# Side-chain swaps in a minibinder against HypA

The target was the hydrogenase nickel incorporation protein HypA from Clostridia.

Target sequence: MIRTVVCQREGCCGNKFYIETIDNNLEVTCKECGSKYLFDVSYYDFVMLSNCSSCNNDTFKLFRDVEKEGIYAKCSECGEPPEKIYIDADGIQVSYEGKLLHDIKELMYQVDQRVCNLEIKVESMEHSQEVLEESLAYINKYIVDQR

Starting binder sequence: GQTETFNLPLGRRVRIEVEFESDGRRRIIIEVFDENGQIIKRLRMRIKPPTRPLILFLELPGGARVRIEIYADEIIVIFESPNEIVIFRMPLVQ

The two are predicted to dock like this:
């Protein structure tokens, strides 16, 4: 479900915002009243330009996807999204596709490491079980031979 | 605050404003102007001092671009086009 974001200040009905990047967050400022709101975009390492690349307008309308917990912007005049600059872990601009691919590879590497660790733990448990089974067999044999 | 304006080839300009905030962040505003004085790119950010340089590319008409390198103690602006490269340095003073 997509919802339009409006200024939450009492008595304000503003729906046009200026955009600024703060670390891993998006700060928006209502054009009508100047109230500031912070949106967490820490999942994405990008910087968003503060003016529309198509028409140079500097205010945006905001939309929230409640189900995906995402927020996106469109130029208040022409409707184009603001330009985004994606940045890798070394602080260097990369394409969106390149960043996505890198993040997927890193996740797969982390999953592989966890699988390897689990395999080591399972092997250790199997060894411990074998030792216990051998001990029980010895004890049982000892008990039977005493008869 | 600190403000510098750099003249680019063909009458264009880059303006950079930096303000150090009490929490250690830098408020950085980068604006690129065309030959008519119109802003064509504007970037506003507030960041902690970078441990690695932040490198951004702003594309311009005519196959040109501006590379912005943001260090903890300086900003380097590099205008690149098929015909020339121009480099500017903005040391940051707190």
């Amino acid at each position: 479900m997509i919802r339009t974001v409006v200024c939450q200040r009492e008595g304000c009905c503003g729906n046009k915002f200026y955009i600024e990047t703060i670390d891993n967050n998006l700060e928006v400022t209502c054009k009508e009243c100047g109230s500031k709101y912070l949106f967490d975009v820490s999942y994405y390492d990008f910087v968003m330009l503060s003016n529309c690349s198509s028409c140079n307008n500097d205010t945006f309308k905001l939309f929230r996807d409640v189900e995906k917990e995402g927020i996106y912007a469109k130029c208040s005049e022409c409707g184009e999204p603001p330009e985004k600059i994606y940045i890798d872990a070394d602080g260097i601009q990369v394409s969106y596709e390149g960043k996505l691919l890198h993040d997927i590879k890193e996740l797969m590497y982390q999953v592989d490491q966890r699988v390897c660790n689990l395999e080591i733990k399972v092997e250790s448990m199997e060894h411990s079980q074998e030792v216990l089974e051998e001990s029980l067999a010895y004890i049982n044999k000892y008990i039977v031979d005493q008869r | 605050g600190q403000t510098e304006t750099f003249n680019l080839p063909l009458g264009r300009r880059v303006r950079i404003e930096v303000e150090f905030e009490s929490d250690g962040r830098r408020r950085i505003i980068i604006e690129v102007f065309d030959e008519n004085g119109q802003i064509i790119k504007r970037l506003r950010m507030r960041i902690k001092p970078p441990t690695r340089p932040l490198i951004l590319f702003l594309e311009l008409p005519g196959g040109a671009r501006v590379r912005i390198e943001i260090y903890a103690d300086e900003i380097i602006v590099i205008f690149e086009s098929p015909n020339e490269i121009v480099i500017f340095r903005m040391p940051l003073v707190q």

Every structure and effect described here was computed, and none was measured.

## 1. Positions 45 and 52

Following the swaps of binder methionine 45 to arginine and arginine 52 to tyrosine, the complex showed impaired predicted binding. Met45, on strand 4, had only grazed target Glu20 and Thr21, while Arg52, in a loop, had formed a salt bridge with target Asp90. Tyrosine cannot supply that charge, but the variant could not be placed reliably, and either swap may have been responsible. The starting design remained the template, the design on which further swaps were made.

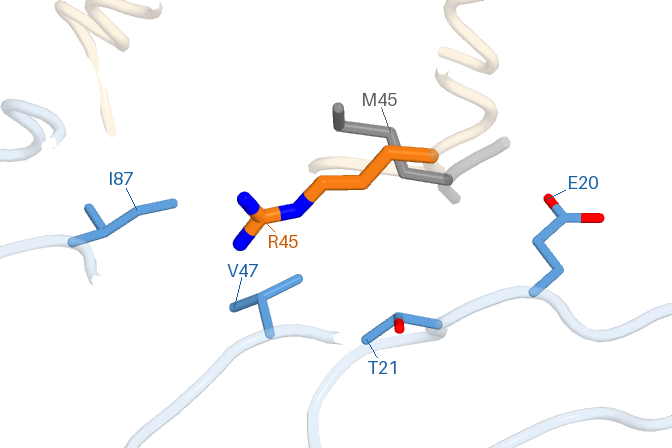
Methionine 45 to arginine near target Glu20, Thr21, Val47 and Ile87, with the old side chain gray, the new one orange and target residues blue. Dashes in these pictures mark polar contacts in a single prediction; some don't hold up in repeat predictions, and the text doesn't count them.

## 2. Positions 25 and 48

The variant combining arginine 25 to asparagine with lysine 48 to isoleucine was predicted to lose affinity. Both binder residues had engaged target Asp23: Arg25, on strand 3, by a salt bridge, and Lys48, on strand 4, by a backbone hydrogen bond. No dependable binding mode emerged, perhaps because positive charge had been stripped from around this aspartate. Neither swap was kept.

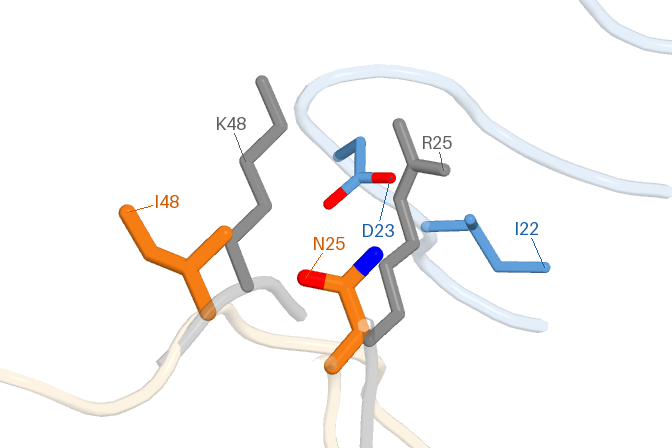
Arginine 25 to asparagine and lysine 48 to isoleucine beside target Ile22 and Asp23.

## 3. Positions 48 and 57

As a result of swapping lysine 48 to isoleucine and phenylalanine 57 to tyrosine, predicted affinity was neither gained nor lost. Ile48 retained the backbone hydrogen bond to target Asp23. On strand 5, Tyr57 preserved the packing and backbone hydrogen bond with target Gln93. Tolerance of Ile48 here suggested that losing Arg25 had been the larger problem in variant 2. The template stood.

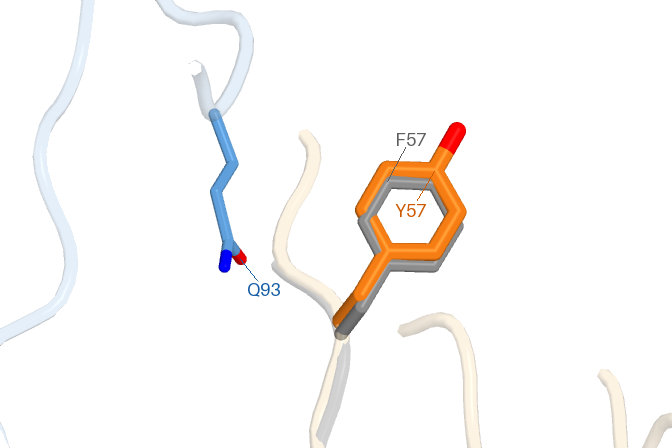
Phenylalanine 57 to tyrosine next to target Gln93.

## 4. Positions 40 and 46

After isoleucine 40 to lysine and arginine 46 to leucine, both on strand 4, modelled binding was essentially unchanged. Lys40 kept the backbone hydrogen bond to target Asn51. Leu46 stopped touching target Glu20 but still rested on Ile22 and paired with the backbone of Thr21 and Asp23. Main-chain bonds can survive very different side chains, which probably explained the tolerance. The swaps were not adopted.

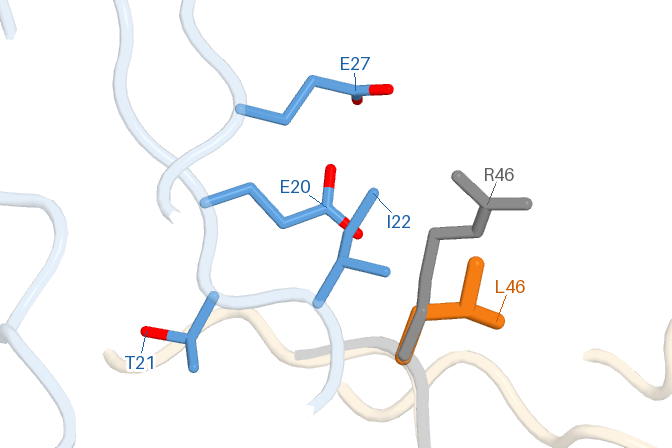
Arginine 46 to leucine among target Glu20, Thr21, Ile22 and Glu27.

## 5. Positions 27 and 46

The variant with arginine 27 to methionine and arginine 46 to phenylalanine was expected to lose affinity. Arg27, on strand 3, had formed a salt bridge with target Glu20, against which Arg46 had also packed. Methionine offers a carboxylate no good hydrogen bond, and a rigid ring might fit poorly where leucine had been accepted. With the complex left uncertain, these explanations could not be separated, and the template was retained.

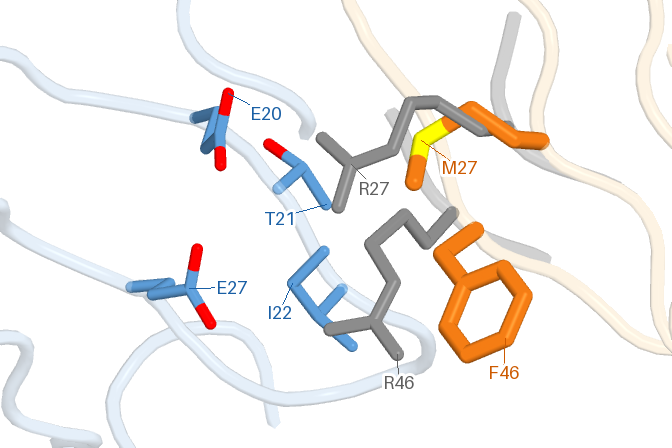
Arginine 46 to phenylalanine and arginine 27 to methionine near target Glu20, Thr21, Ile22 and Glu27.

## 6. Positions 55 and 56

When isoleucine 55 was swapped to phenylalanine and leucine 56 to arginine, predicted affinity fell. On strand 5, Ile55 had paired with the backbone of target Gly91 and Gln93 and leaned on Ile92, while Leu56 had covered Ile87. Extra bulk or a charge may have disrupted this nonpolar patch, although no trustworthy arrangement was available to inspect. Both swaps were dropped.

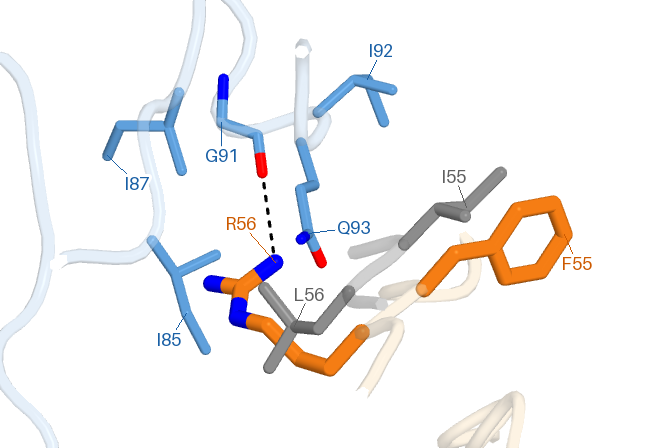
Leucine 56 to arginine and isoleucine 55 to phenylalanine facing target Ile85, Ile87, Gly91, Ile92 and Gln93.

## 7. Position 44

Following arginine 44 to glutamate, the complex showed weaker computed binding. Arg44, in the middle of strand 4, had packed against target Glu20 and Ser50 and made backbone hydrogen bonds with Thr21 and Ser50. The new geometry was uncertain, but a negative charge beside Glu20 plausibly caused repulsion. The template kept its arginine.

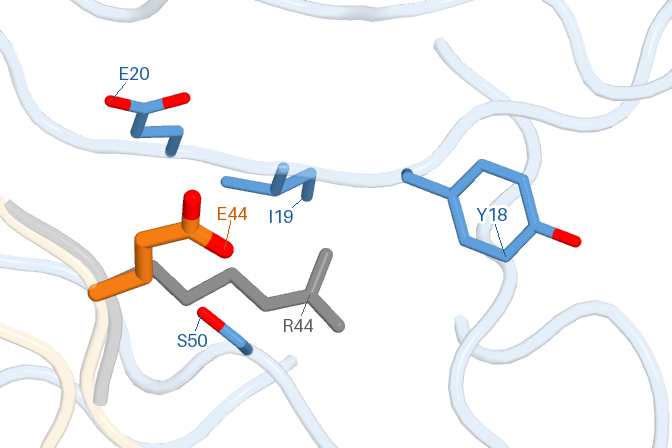
Arginine 44 to glutamate near target Tyr18, Ile19, Glu20 and Ser50.

## 8. Positions 42 and 52

The variant pairing arginine 42 to proline with arginine 52 to leucine was predicted to lose a great deal of affinity. Arg42, on strand 4, had made backbone hydrogen bonds with target Ser50 and Asn51 and a salt bridge with Asp58. Proline lacks an amide hydrogen and distorts strands, while leucine could not replace Arg52's salt bridge with target Asp90. Either could explain why no convincing complex was found, and both were discarded.

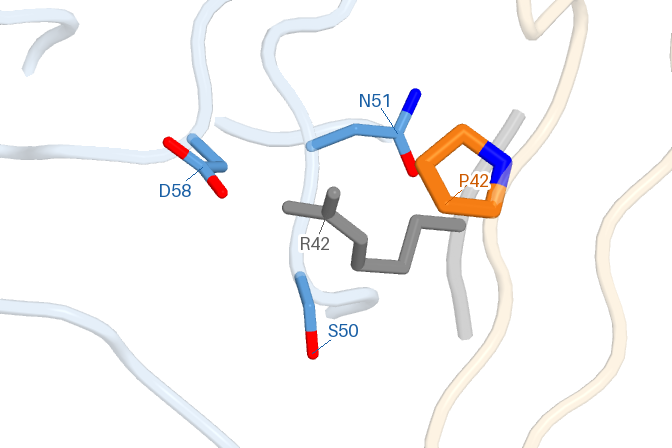
Arginine 42 to proline beside target Ser50, Asn51 and Asp58.

## 9. Positions 42 and 47

As a result of arginine 42 to lysine and isoleucine 47 to arginine, predicted affinity was gained. Lys42 gave up the salt bridge with target Asp58 but preserved the backbone bonds to Ser50 and Asn51. Further along strand 4, Ile47 had only brushed target Asp23, whereas Arg47 hydrogen-bonded to its backbone and formed a salt bridge with target Asp45. Binder Arg44 also acquired a salt bridge with Glu20. These new polar contacts may have outweighed the loss, though neither swap was tested alone. This variant became the template.

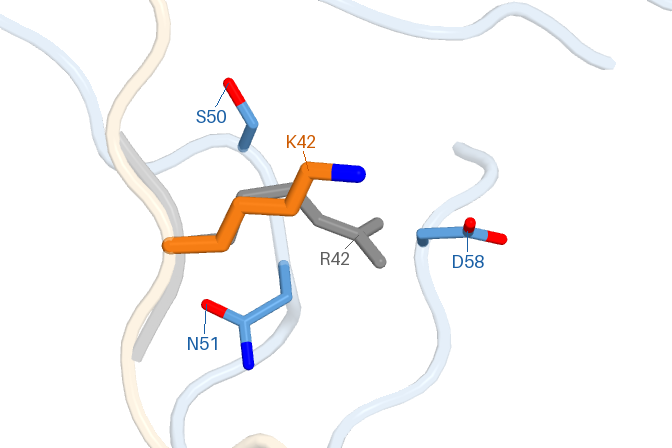
Arginine 42 to lysine beside target Ser50, Asn51 and Asp58.

## 10. Position 43

After leucine 43 to histidine, modelled binding was severely impaired. Leu43, on strand 4, had nestled against target Val47 and Leu49. The variant had no reliable placement, and a polar ring probably suited these greasy side chains poorly. As a lone swap, it marked Leu43 as a likely anchor, and the template was left as it was.

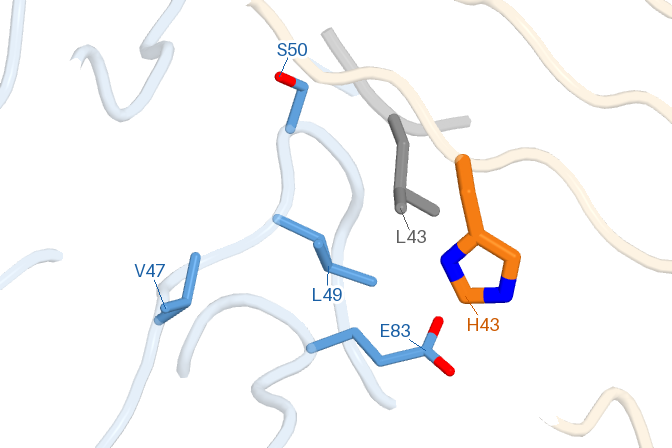
Leucine 43 to histidine among target Val47, Leu49, Ser50 and Glu83.

## 11. Position 27

The arginine 27 to histidine variant was expected to gain affinity. The salt bridge with target Glu20 gave way to a hydrogen bond and packing against the same residue. Set beside the methionine of variant 5, this suggested that the position needed a hydrogen-bond donor more than a full charge, perhaps because binder Arg44 now paired with Glu20. His27 was carried into the template.

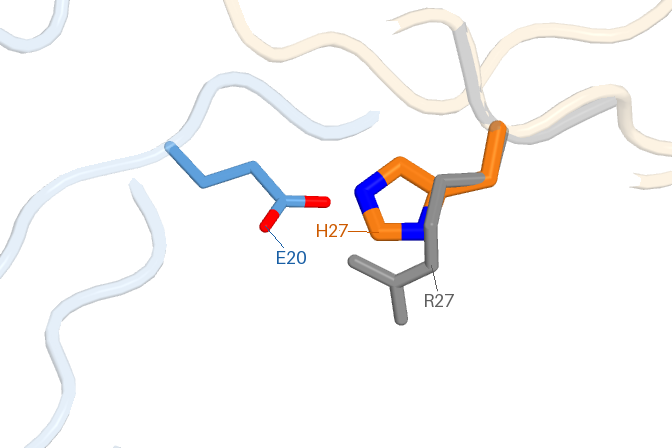
Arginine 27 to histidine next to target Glu20.

## 12. Positions 44 and 45

With arginine 44 to methionine and methionine 45 to leucine, predicted affinity declined. Met44 kept the packing on target Glu20 and Ser50 and the backbone pairing with Thr21, but lost the salt bridge with Glu20. Leu45 packed on target Val47, while binder Arg47 lost its salt bridge with Asp45. The missing charge pairs were a plausible cause, consistent with variant 7. Neither swap was retained.

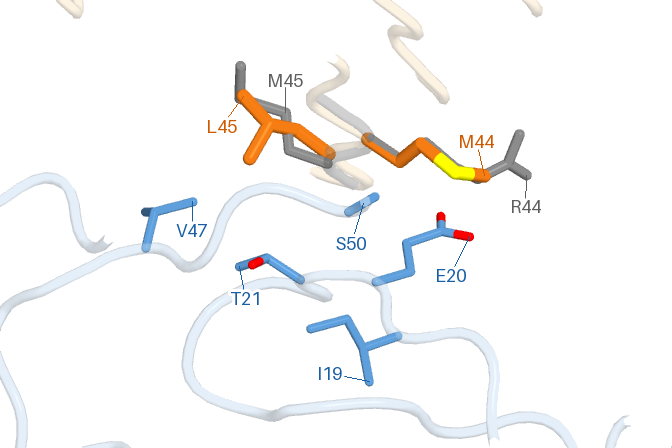
Arginine 44 to methionine and methionine 45 to leucine near target Ile19, Glu20, Thr21, Val47 and Ser50.

## 13. Position 93

Following valine 93 to histidine, computed binding stayed about the same. Neither side chain at this loop position near the binder's C-terminus made lasting contact with the target. The template kept Val93.

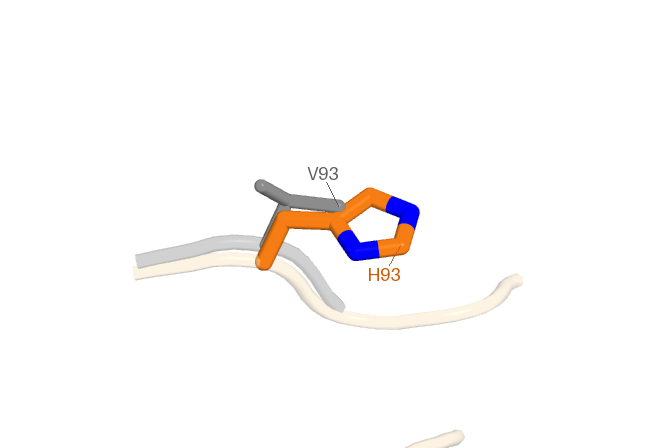
Valine 93 to histidine, with no target residue close enough to draw.

## 14. Positions 16 and 68

The variant carrying isoleucine 16 to valine and isoleucine 68 to leucine was predicted to gain affinity. These residues, on strands 2 and 6, had no persistent target contact before or after, so the contacts did not explain the gain. Altered packing within the binder was one possibility. Both swaps entered the template.

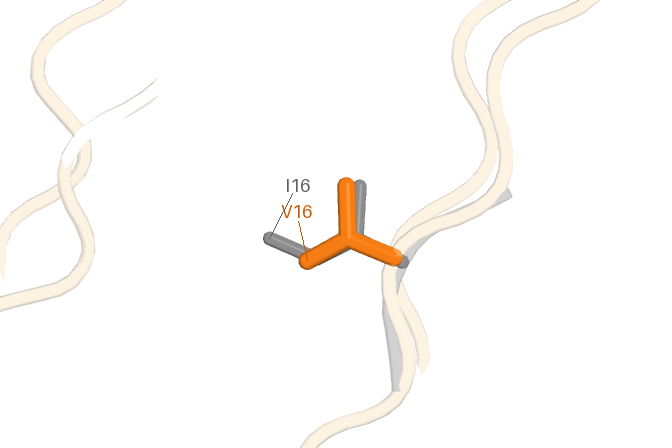
Isoleucine 16 to valine, with no target residue close enough to draw.

## 15. Positions 32 and 93

As a result of valine 32 to isoleucine and valine 93 to histidine, predicted affinity neither rose nor fell appreciably. Position 32, on strand 3, stayed out of steady contact with the target, as did position 93. The template was unchanged.

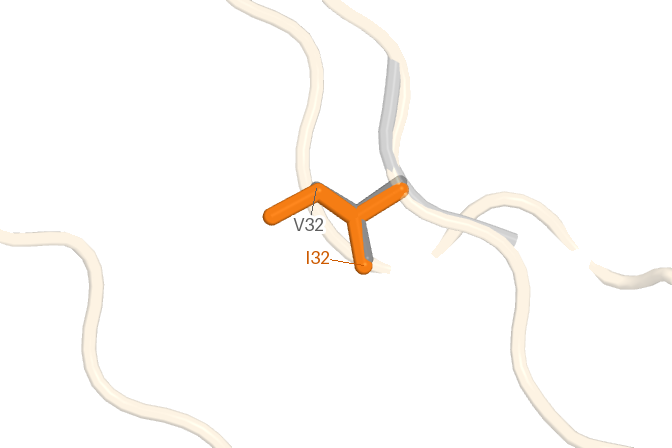
Valine 32 to isoleucine, with no target residue close enough to draw.

## What the target wanted

Variant 14 was the best design overall, with a confidently modelled interface and far better predicted binding than the start. It carried Val16, His27, Lys42, Arg47 and Leu68.

Final binder sequence: GQTETFNLPLGRRVRVEVEFESDGRRHIIIEVFDENGQIIKKLRMRRKPPTRPLILFLELPGGARVRLEIYADEIIVIFESPNEIVIFRMPLVQ

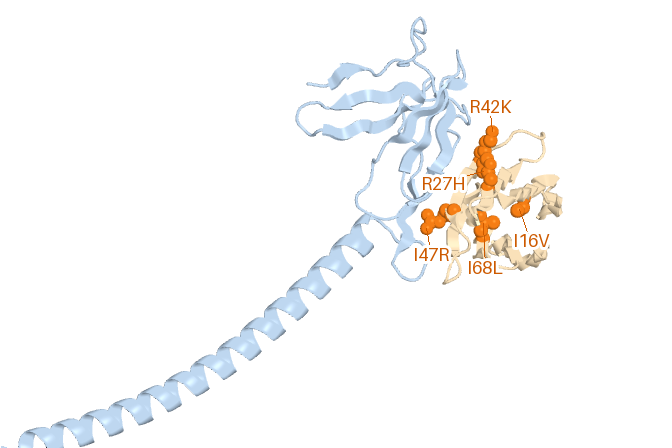
The whole final complex, with the target pale blue, the binder pale orange and side chains that differ from the start as orange spheres.

The predictions favored a binder that paired backbones with the target: positions 42, 44 and 46 with target Ser50, Thr21 and Asp23, and position 55 with Gly91 and Gln93. Aliphatic side chains suited the nonpolar patches, most clearly binder Leu43 against Val47 and Leu49, and probably Ile55 and Leu56 against Ile92 and Ile87.

The target's acidic residues favored positive or hydrogen-bonding partners. Binder Arg44 and His27 served Glu20, while Arg25, Arg47 and Arg52 met Asp23, Asp45 and Asp90, although those three were never tested singly. Binder positions 40, 46, 48 and 57 tolerated some change.

The predictions argued against a polar ring at 43 and a negative charge at 44. Less certainly, they disfavored proline at 42, added bulk or charge at 55 and 56, and swaps that left the acidic partners of positions 25, 27, 44 and 52 facing poorer polar contacts.